# Mutating a minibinder against a single-stranded DNA-binding protein

Target, a single-stranded DNA-binding protein from Eubacteriales: MINRLNFEGYIEKIIFRNSQVVKFTVVNQVKGKTKKITATLFNRDDLVMLFNSVDNLLGRLVVVMGEIYEQNYKDKKTNEWINTYCVQVDKIVER

Starting design, a 63-residue minibinder: MLNLKEYSPKQQRIIIELARMAKAGRSVEEIYREAERAGYKEGLDEEEVNELFNAIEIILDSQ

Modelled complex:
Amino acid sequence: MINRLNFEGYIEKIIFRNSQVVKFTVVNQVKGKTKKITATLFNRDDLVMLFNSVDNLLGRLVVVMGEIYEQNYKDKKTNEWINTYCVQVDKIVER
Amino acid sequence: MLNLKEYSPKQQRIIIELARMAKAGRSVEEIYREAERAGYKEGLDEEEVNELFNAIEIILDSQ
């Protein structure tokens, strides 16, 4: 089974960081519509350089690559479940 | 040192399970994924889940 996502876009902002994980958003525009995903990057030994470089990539056009995973939450205003998809990143290529 | 009294009852229950996972040798990724899954299932918002991530950092630093 293959679980790989390649998502091309601009790194928009860092939404959470501690010593072990950084979460950030990536945005693009396809056919006039803005698409956004949440990317999660762990501070693994093989990813340390990437983990430490995310701030320097803010606003840059990249391709994030990794494993897609589901994140579901309940919107407190509407009381409806929202299904979203995120990427656990193992590679970023700057364009 | 983690102070559970600083967290909501829902967060406390989740943090206890995350600590058990850490003690059992589960990976960092698995523990963070479980915090998200359990947190959102209990109705936590993003900020409340981020608080769980900070609890994980403390738990893993104490190992």
């Amino acid at each position: 089974m293959i679980n790989r996502l390649n998502f091309e876009g601009y790194i928009e902002k860092i939404i959470f960081r501690n010593s072990q994980v950084v979460k950030f958003t990536v945005v693009n525009q396809v056919k006039g519509k803005t698409k956004k995903i949440t990317a999660t990057l762990f501070n693994r030994d093989d990813l340390v350089m990437l983990f430490n470089s995310v701030d320097n990539l803010l606003g840059r056009l990249v391709v994030v690559m990794g494993e897609i995973y589901e994140q579901n939450y309940k919107d407190k205003k509407t009381n409806e479940w929202i299904n979203t998809y995120c990427v656990q990143v193992d590679k970023i290529v700057e364009r | 040192m983690l102070n559970l009294k600083e967290y909501s009852p829902k967060q406390q229950r989740i943090i206890i399970e995350l600590a058990r996972m850490a003690k059992a040798g589960r990976s960092v990724e698995e523990i963070y994924r479980e915090a998200e899954r359990a947190g959102y299932k209990e109705g936590l918002d993003e900020e409340e889940v981020n608080e769980l991530f900070n609890a994980i950092e403390i738990i893993l630093d104490s190992q």

The site lies mainly on the target's strands. Binder helix 2 runs past target F42, K23, Y69 and Q71, while helix 3 covers target F16, N18 and the loop residues S19 and Q20. The binder loop between these helices reaches target K76.

All structures and binding outcomes here are computed, and none has been measured. Each round mutates the working design, the best binder so far, and is judged against it.

## Round 1

Tighter or looser binding after E to K at position 36 and E to L at position 57?

Prediction: Much looser, and the variant cannot be placed reliably. Binder E36 forms a salt bridge with target K23, which a lysine would probably repel. Leucine cannot reproduce binder E57's hydrogen bonds to target S19. Either mutation could be responsible.

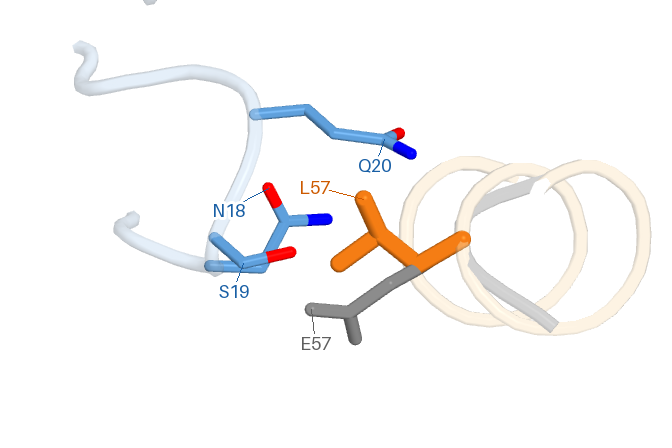
E to L at position 57, overlaid on the earlier pose, with the old side chain gray, the new one orange and target N18, S19 and Q20 blue. In every panel, a dashed line is a polar contact in that particular model; the text follows the consensus of the predictions, so the two can differ.

## Round 2

Is E to H at position 29, with L to F at position 60, an improvement or a regression?

Prediction: A large regression. Histidine keeps target F42 but loses R44, a natural partner for glutamate. Phenylalanine still meets target Q20, although binder E57 no longer does. The two effects cannot be separated.

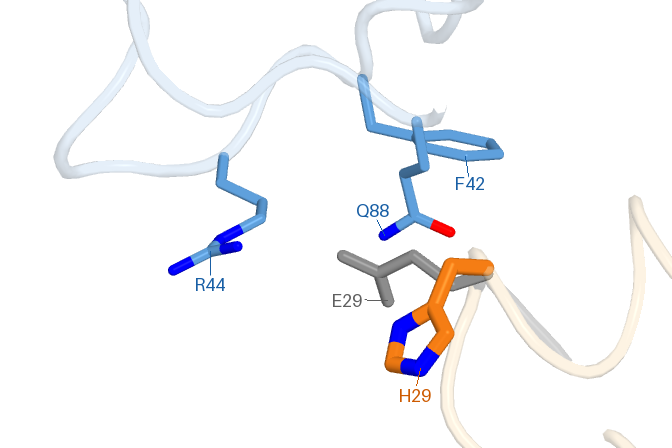
E to H at position 29, beside target F42, R44 and Q88.

## Round 3

How do A to Y at position 19 and V to P at position 28 change binding?

Prediction: They leave it about as is. Position 19, in helix 1, has no lasting target contact with either side chain. Proline only grazes target F42, where valine rests against it, while binder D61 gains a hydrogen bond to target Q20. Neither mutation is kept.

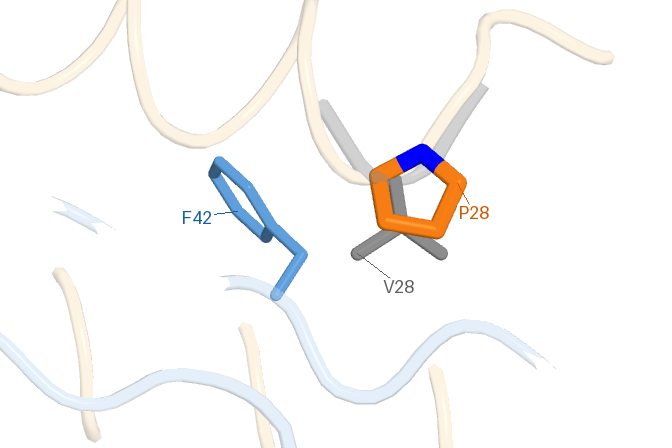
V to P at position 28, beside target F42.

## Round 4

In which direction does Y to E at position 40 shift affinity?

Prediction: Upward, and the mutation joins the working design. Tyrosine lies against target Q71 and Y73, whereas glutamate hydrogen-bonds to target N72 and touches W81. Binder E36 and E46 now pack against target Q71 and Y73, respectively. The gain may come from adding a polar contact while neighbours take over tyrosine's partners.

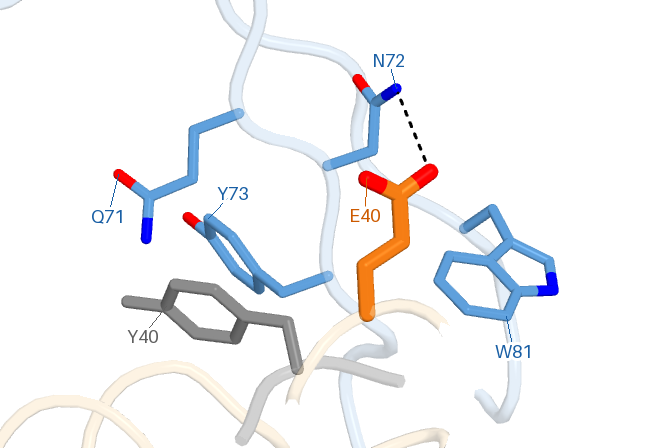
Y to E at position 40, among target Q71, N72, Y73 and W81.

## Round 5

Tighter or looser binding after E to M at position 36?

Prediction: Looser. Methionine packs against target Y69 and Q71, and its backbone hydrogen-bonds to the latter, but it cannot form glutamate's salt bridge with target K23. Binder V28 also leaves target F42. New contacts, including a bridge from binder E46 to target K23, apparently do not compensate.

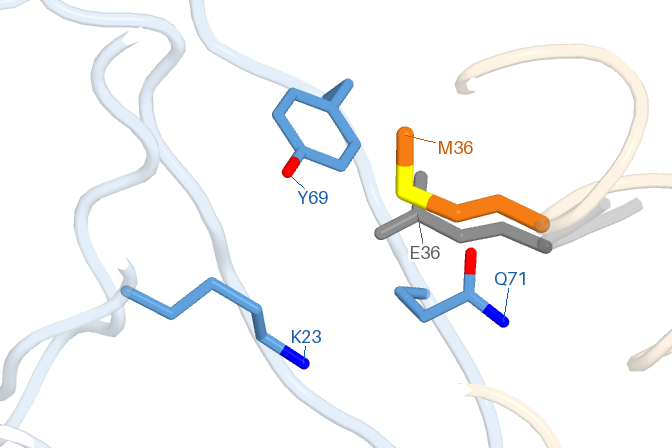
E to M at position 36, near target K23, Y69 and Q71.

## Round 6

Is E to I at position 36, with N to S at position 54, an improvement or a regression?

Prediction: A large regression. Isoleucine retains target Q71 but gives up the charge pair with target K23. On helix 3, the shorter serine scarcely reaches target F16, which asparagine covers. Both losses plausibly contribute.

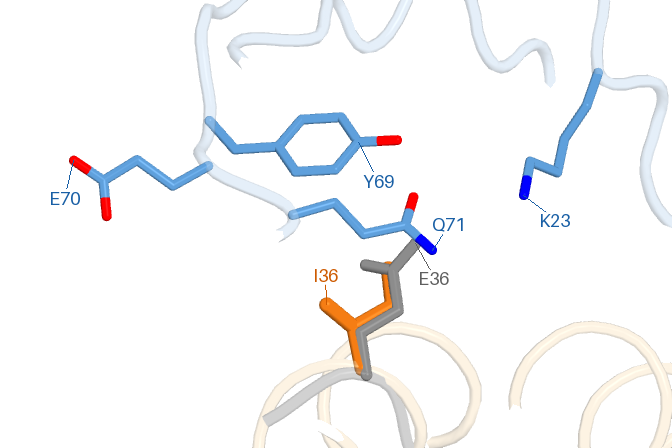
E to I at position 36, near target K23, Y69 and Q71.

## Round 7

How do E to P at position 29 and E to Q at position 46 change binding?

Prediction: Hardly at all, and neither is kept. Proline stays on target F42 but loses the working design's salt bridge to target R44. Glutamine keeps target Y73 and adds a hydrogen bond to target Q71, so a gain may be offsetting a loss.

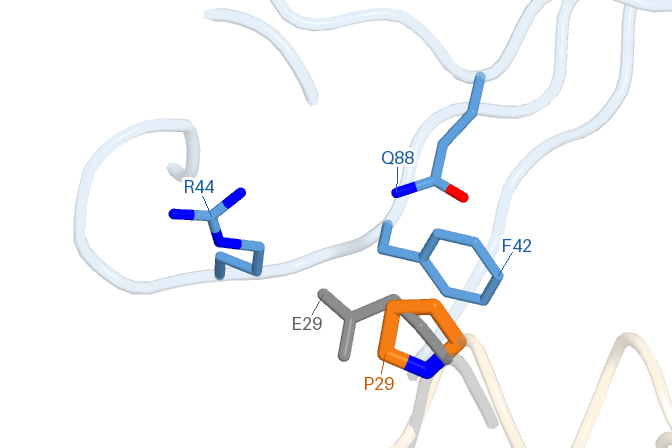
E to P at position 29, beside target F42, R44 and Q88.

## Round 8

Which way do G to I at position 43 and L to I at position 60 shift affinity?

Prediction: Upward, and both are carried forward. The loop glycine only brushes the target, while isoleucine supplies a nonpolar side chain against target K74 and W81. Position 60 stays on target Q20, to which binder D61 gains a hydrogen bond. The loop packing is a plausible cause, but neither mutation is tested alone.

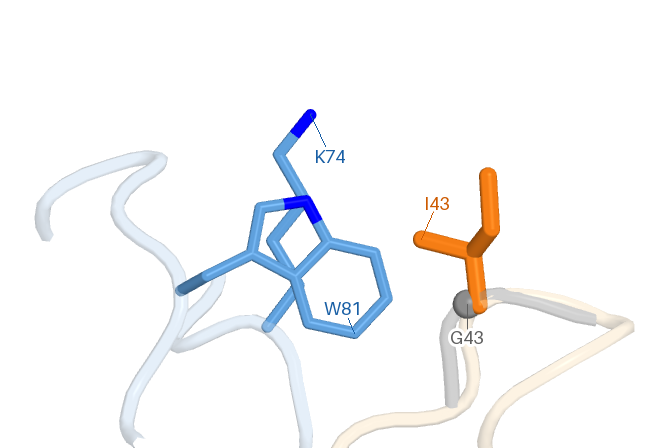
G to I at position 43, beside target K74 and W81.

## Round 9

Tighter or looser binding after F to K at position 53?

Prediction: Far looser, with no trustworthy bound arrangement. Binder F53, on helix 3, sits against target F16 and K23, and its backbone hydrogen-bonds to target N18. Lysine probably sacrifices aromatic packing while bringing like charges together.

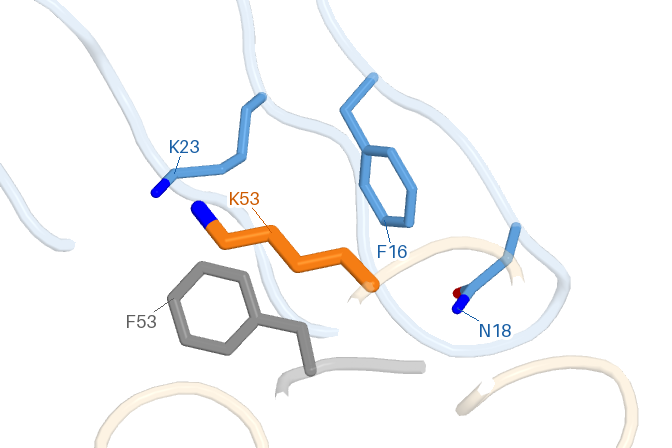
F to K at position 53, near target F16, N18 and K23.

## Round 10

Is E to D at both positions 36 and 48 an improvement or a regression?

Prediction: A large regression. Binder D48 preserves the salt bridge to target K76, but binder D36 loses the one to target K23 while still touching target Q71. Aspartate is one carbon shorter, which suggests that reach matters as well as charge, though the paired mutations leave this uncertain.

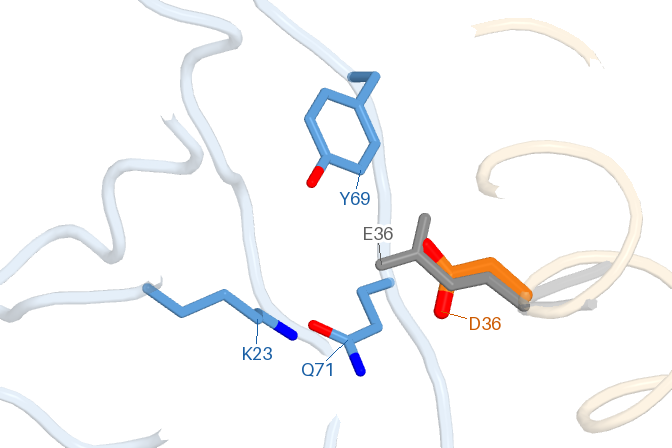
E to D at position 36, near target K23, Y69 and Q71.

## Round 11

How does E to D at both positions 29 and 46 change binding?

Prediction: It erodes binding sharply, leaving the binder's placement uncertain. Binder E29 bridges to target R44 and touches F42 and Q88, while binder E46 rests on target Y73. Shorter side chains may fail to reach these partners.

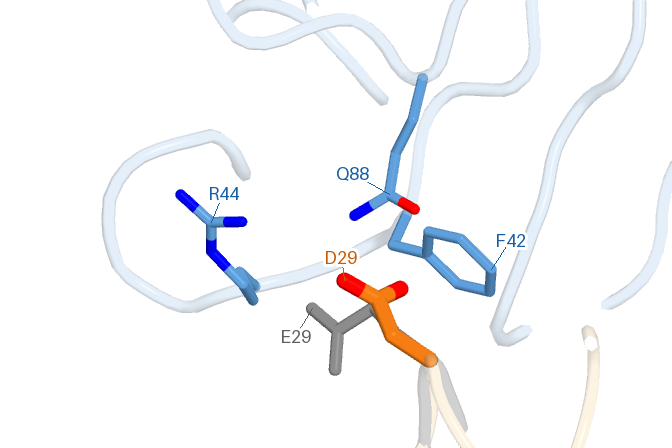
E to D at position 29, overlaid on the earlier pose beside target F42, R44 and Q88.

## Round 12

In which direction does R to K at position 33 shift affinity?

Prediction: Steeply downward. Like arginine at this helix 2 position, lysine lies against target Y69 and hydrogen-bonds to target Q88. The contacts do not explain the drop.

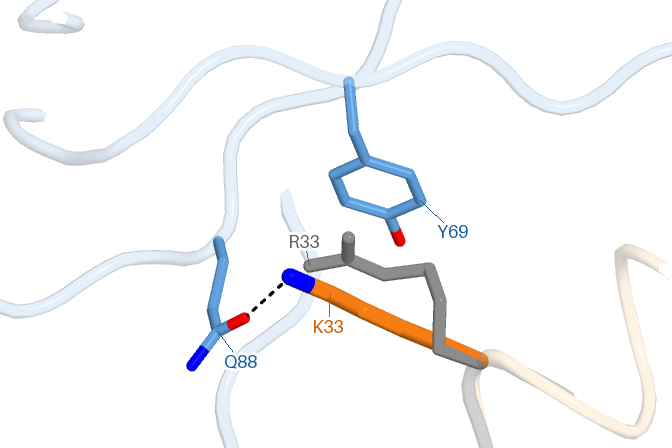
R to K at position 33, beside target Y69 and Q88.

## Round 13

Tighter or looser binding after D to L at position 61?

Prediction: Much looser, and no dependable pose emerges. Leucine cannot make aspartate's hydrogen bond to target Q20. Earlier designs dock without that bond, however, so the trouble may be a nonpolar side chain replacing an acid at this end of helix 3.

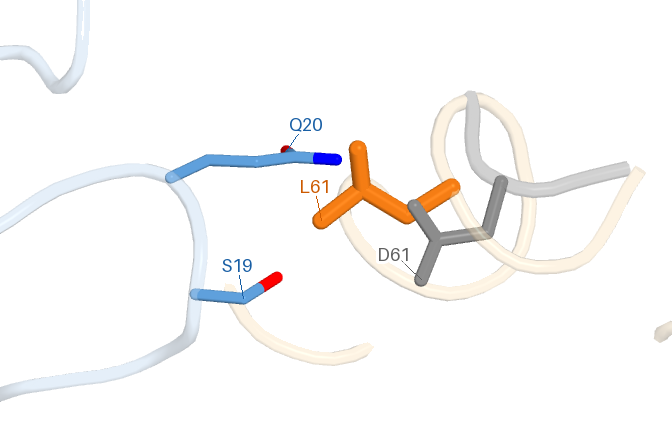
D to L at position 61, overlaid on the earlier pose beside target S19 and Q20.

## Round 14

Is D to E at position 61 an improvement or a regression?

Prediction: Neither; it performs on par, and aspartate stays. The hydrogen bond moves from target Q20 to S19, suggesting that this polar loop accommodates either acid.

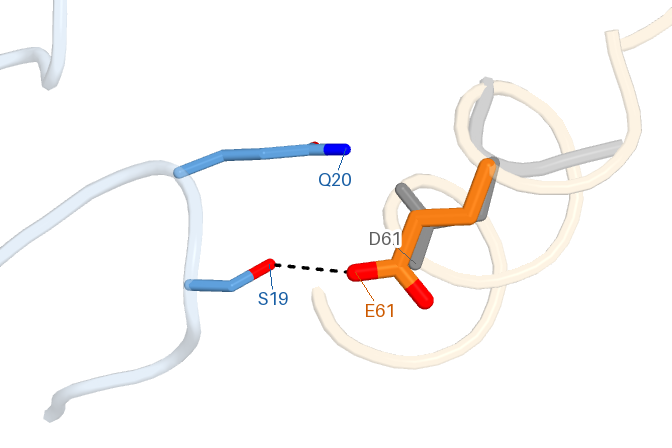
D to E at position 61, beside target S19 and Q20.

## Round 15

How do E to Y at position 46 and E to W at position 48 change binding?

Prediction: They weaken it greatly. Position 46 trades target Y73 for I15. Tryptophan gives up the salt bridge to target K76 and finds no stable partner. The start of helix 3 seems to suit acids, perhaps because target lysines lie nearby.

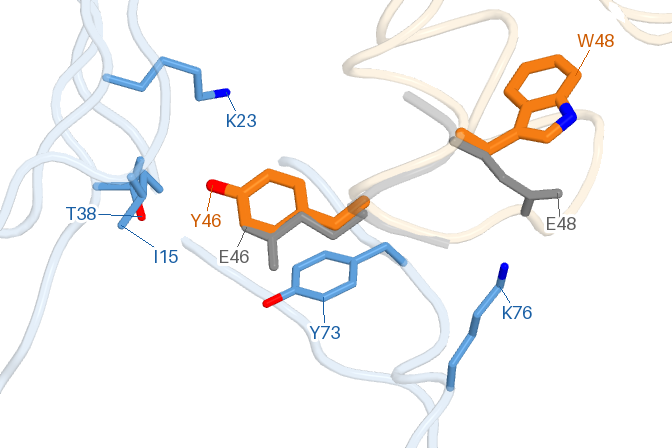
E to Y at position 46 and E to W at position 48, with target I15, K23, Y73 and K76.

## Round 16

Which way does I to V at position 43 shift affinity?

Prediction: Neither way, and isoleucine stays. Valine also meets target K74 and W81, so a smaller branched side chain appears sufficient. Binder D61 loses its hydrogen bond to target Q20 at no evident cost.

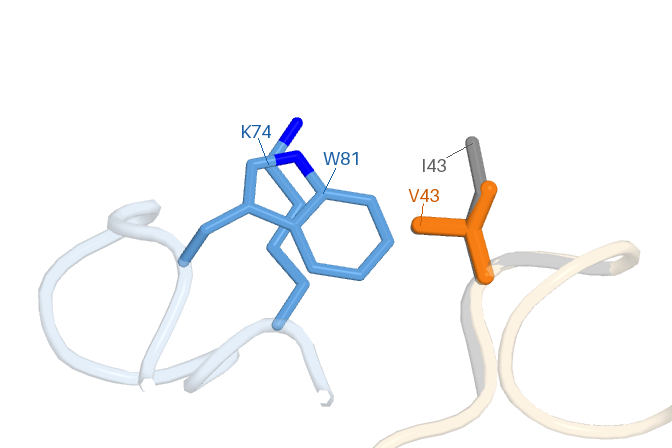
I to V at position 43, beside target K74 and W81.

## Round 17

Tighter or looser binding after E to W at position 36?

Prediction: Far looser. Tryptophan spreads over target T40, Y69 and Q71 but forfeits the salt bridge to target K23. Its bulk may also unsettle its neighbours, since binder V28 leaves target F42 and binder R33 leaves target Y69 while pairing with target E67.

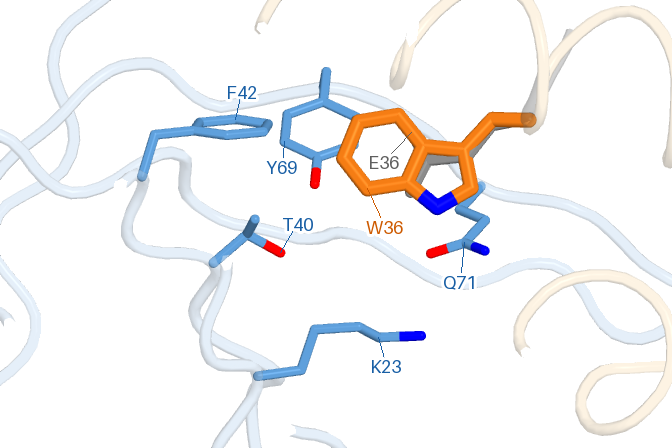
E to W at position 36, among target K23, T40, F42, Y69 and Q71.

## Round 18

Is E to F at position 29, with E to R at position 40, an improvement or a regression?

Prediction: A large regression. Phenylalanine keeps target F42 and Q88 but loses the bridge to target R44. Arginine still touches target N72, but the hydrogen bond and the contact with target W81 disappear. Either set of losses could matter.

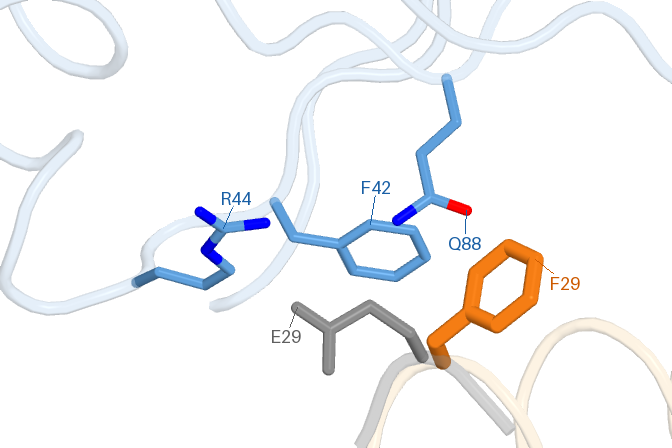
E to F at position 29, beside target F42, R44 and Q88.

## Round 19

How do Y to F at position 32 and E to Q at position 40 change binding?

Prediction: They erode it. Phenylalanine preserves packing against target Q20, V21 and F42 but, lacking the hydroxyl, loses hydrogen bonds to target N18 and Q20. Glutamine stays against target N72 and W81, also without its predecessor's hydrogen bond. A new bond from binder N54 to target N18 seems insufficient to compensate.

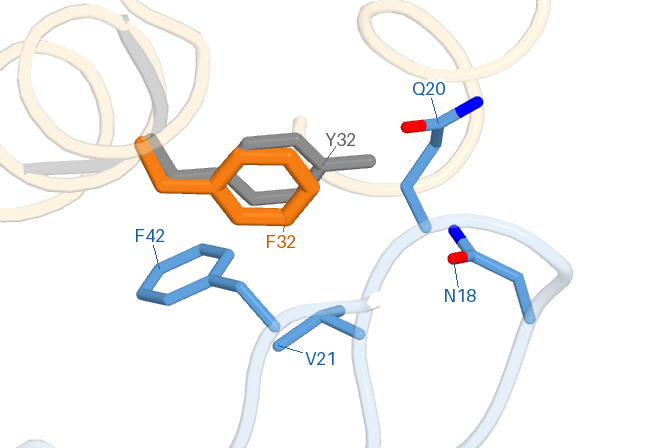
Y to F at position 32, among target N18, Q20, V21 and F42.

## The final design

The best design comes from round 8 and is predicted to bind far better than the start, with a confidently modelled interface. It carries Y to E at position 40, G to I at position 43 and L to I at position 60.

Final sequence: MLNLKEYSPKQQRIIIELARMAKAGRSVEEIYREAERAGEKEILDEEEVNELFNAIEIIIDSQ

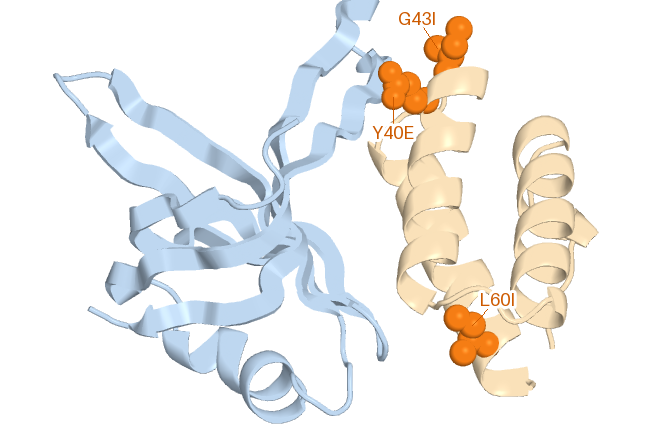
The final complex, with the target pale blue, the binder pale orange and side chains that differ from the start as orange spheres.

## What does this target want from a binder?

On helix 2, the predictions favor glutamate at position 36, facing target K23, and at 40, facing target N72 and W81. They prefer arginine to lysine at 33. Paired mutations give less direct support for tyrosine at 32, bonding to target N18 and Q20, and glutamate at 29, near target R44, though proline at 29 is tolerated in one pairing.

In the binder's loop, isoleucine or valine at 43 suits target K74 and W81. On helix 3, the predictions favor phenylalanine at 53 against target F16 and either acid at 61. More tentatively, they favor glutamates at 48 and 57, facing target K76 and S19.

They disfavor lysine at 53, leucine at 61, and trading interface glutamates for positive, aromatic or shorter acidic side chains. At position 36 especially, extra nonpolar contact is not predicted to make up for a lost salt bridge.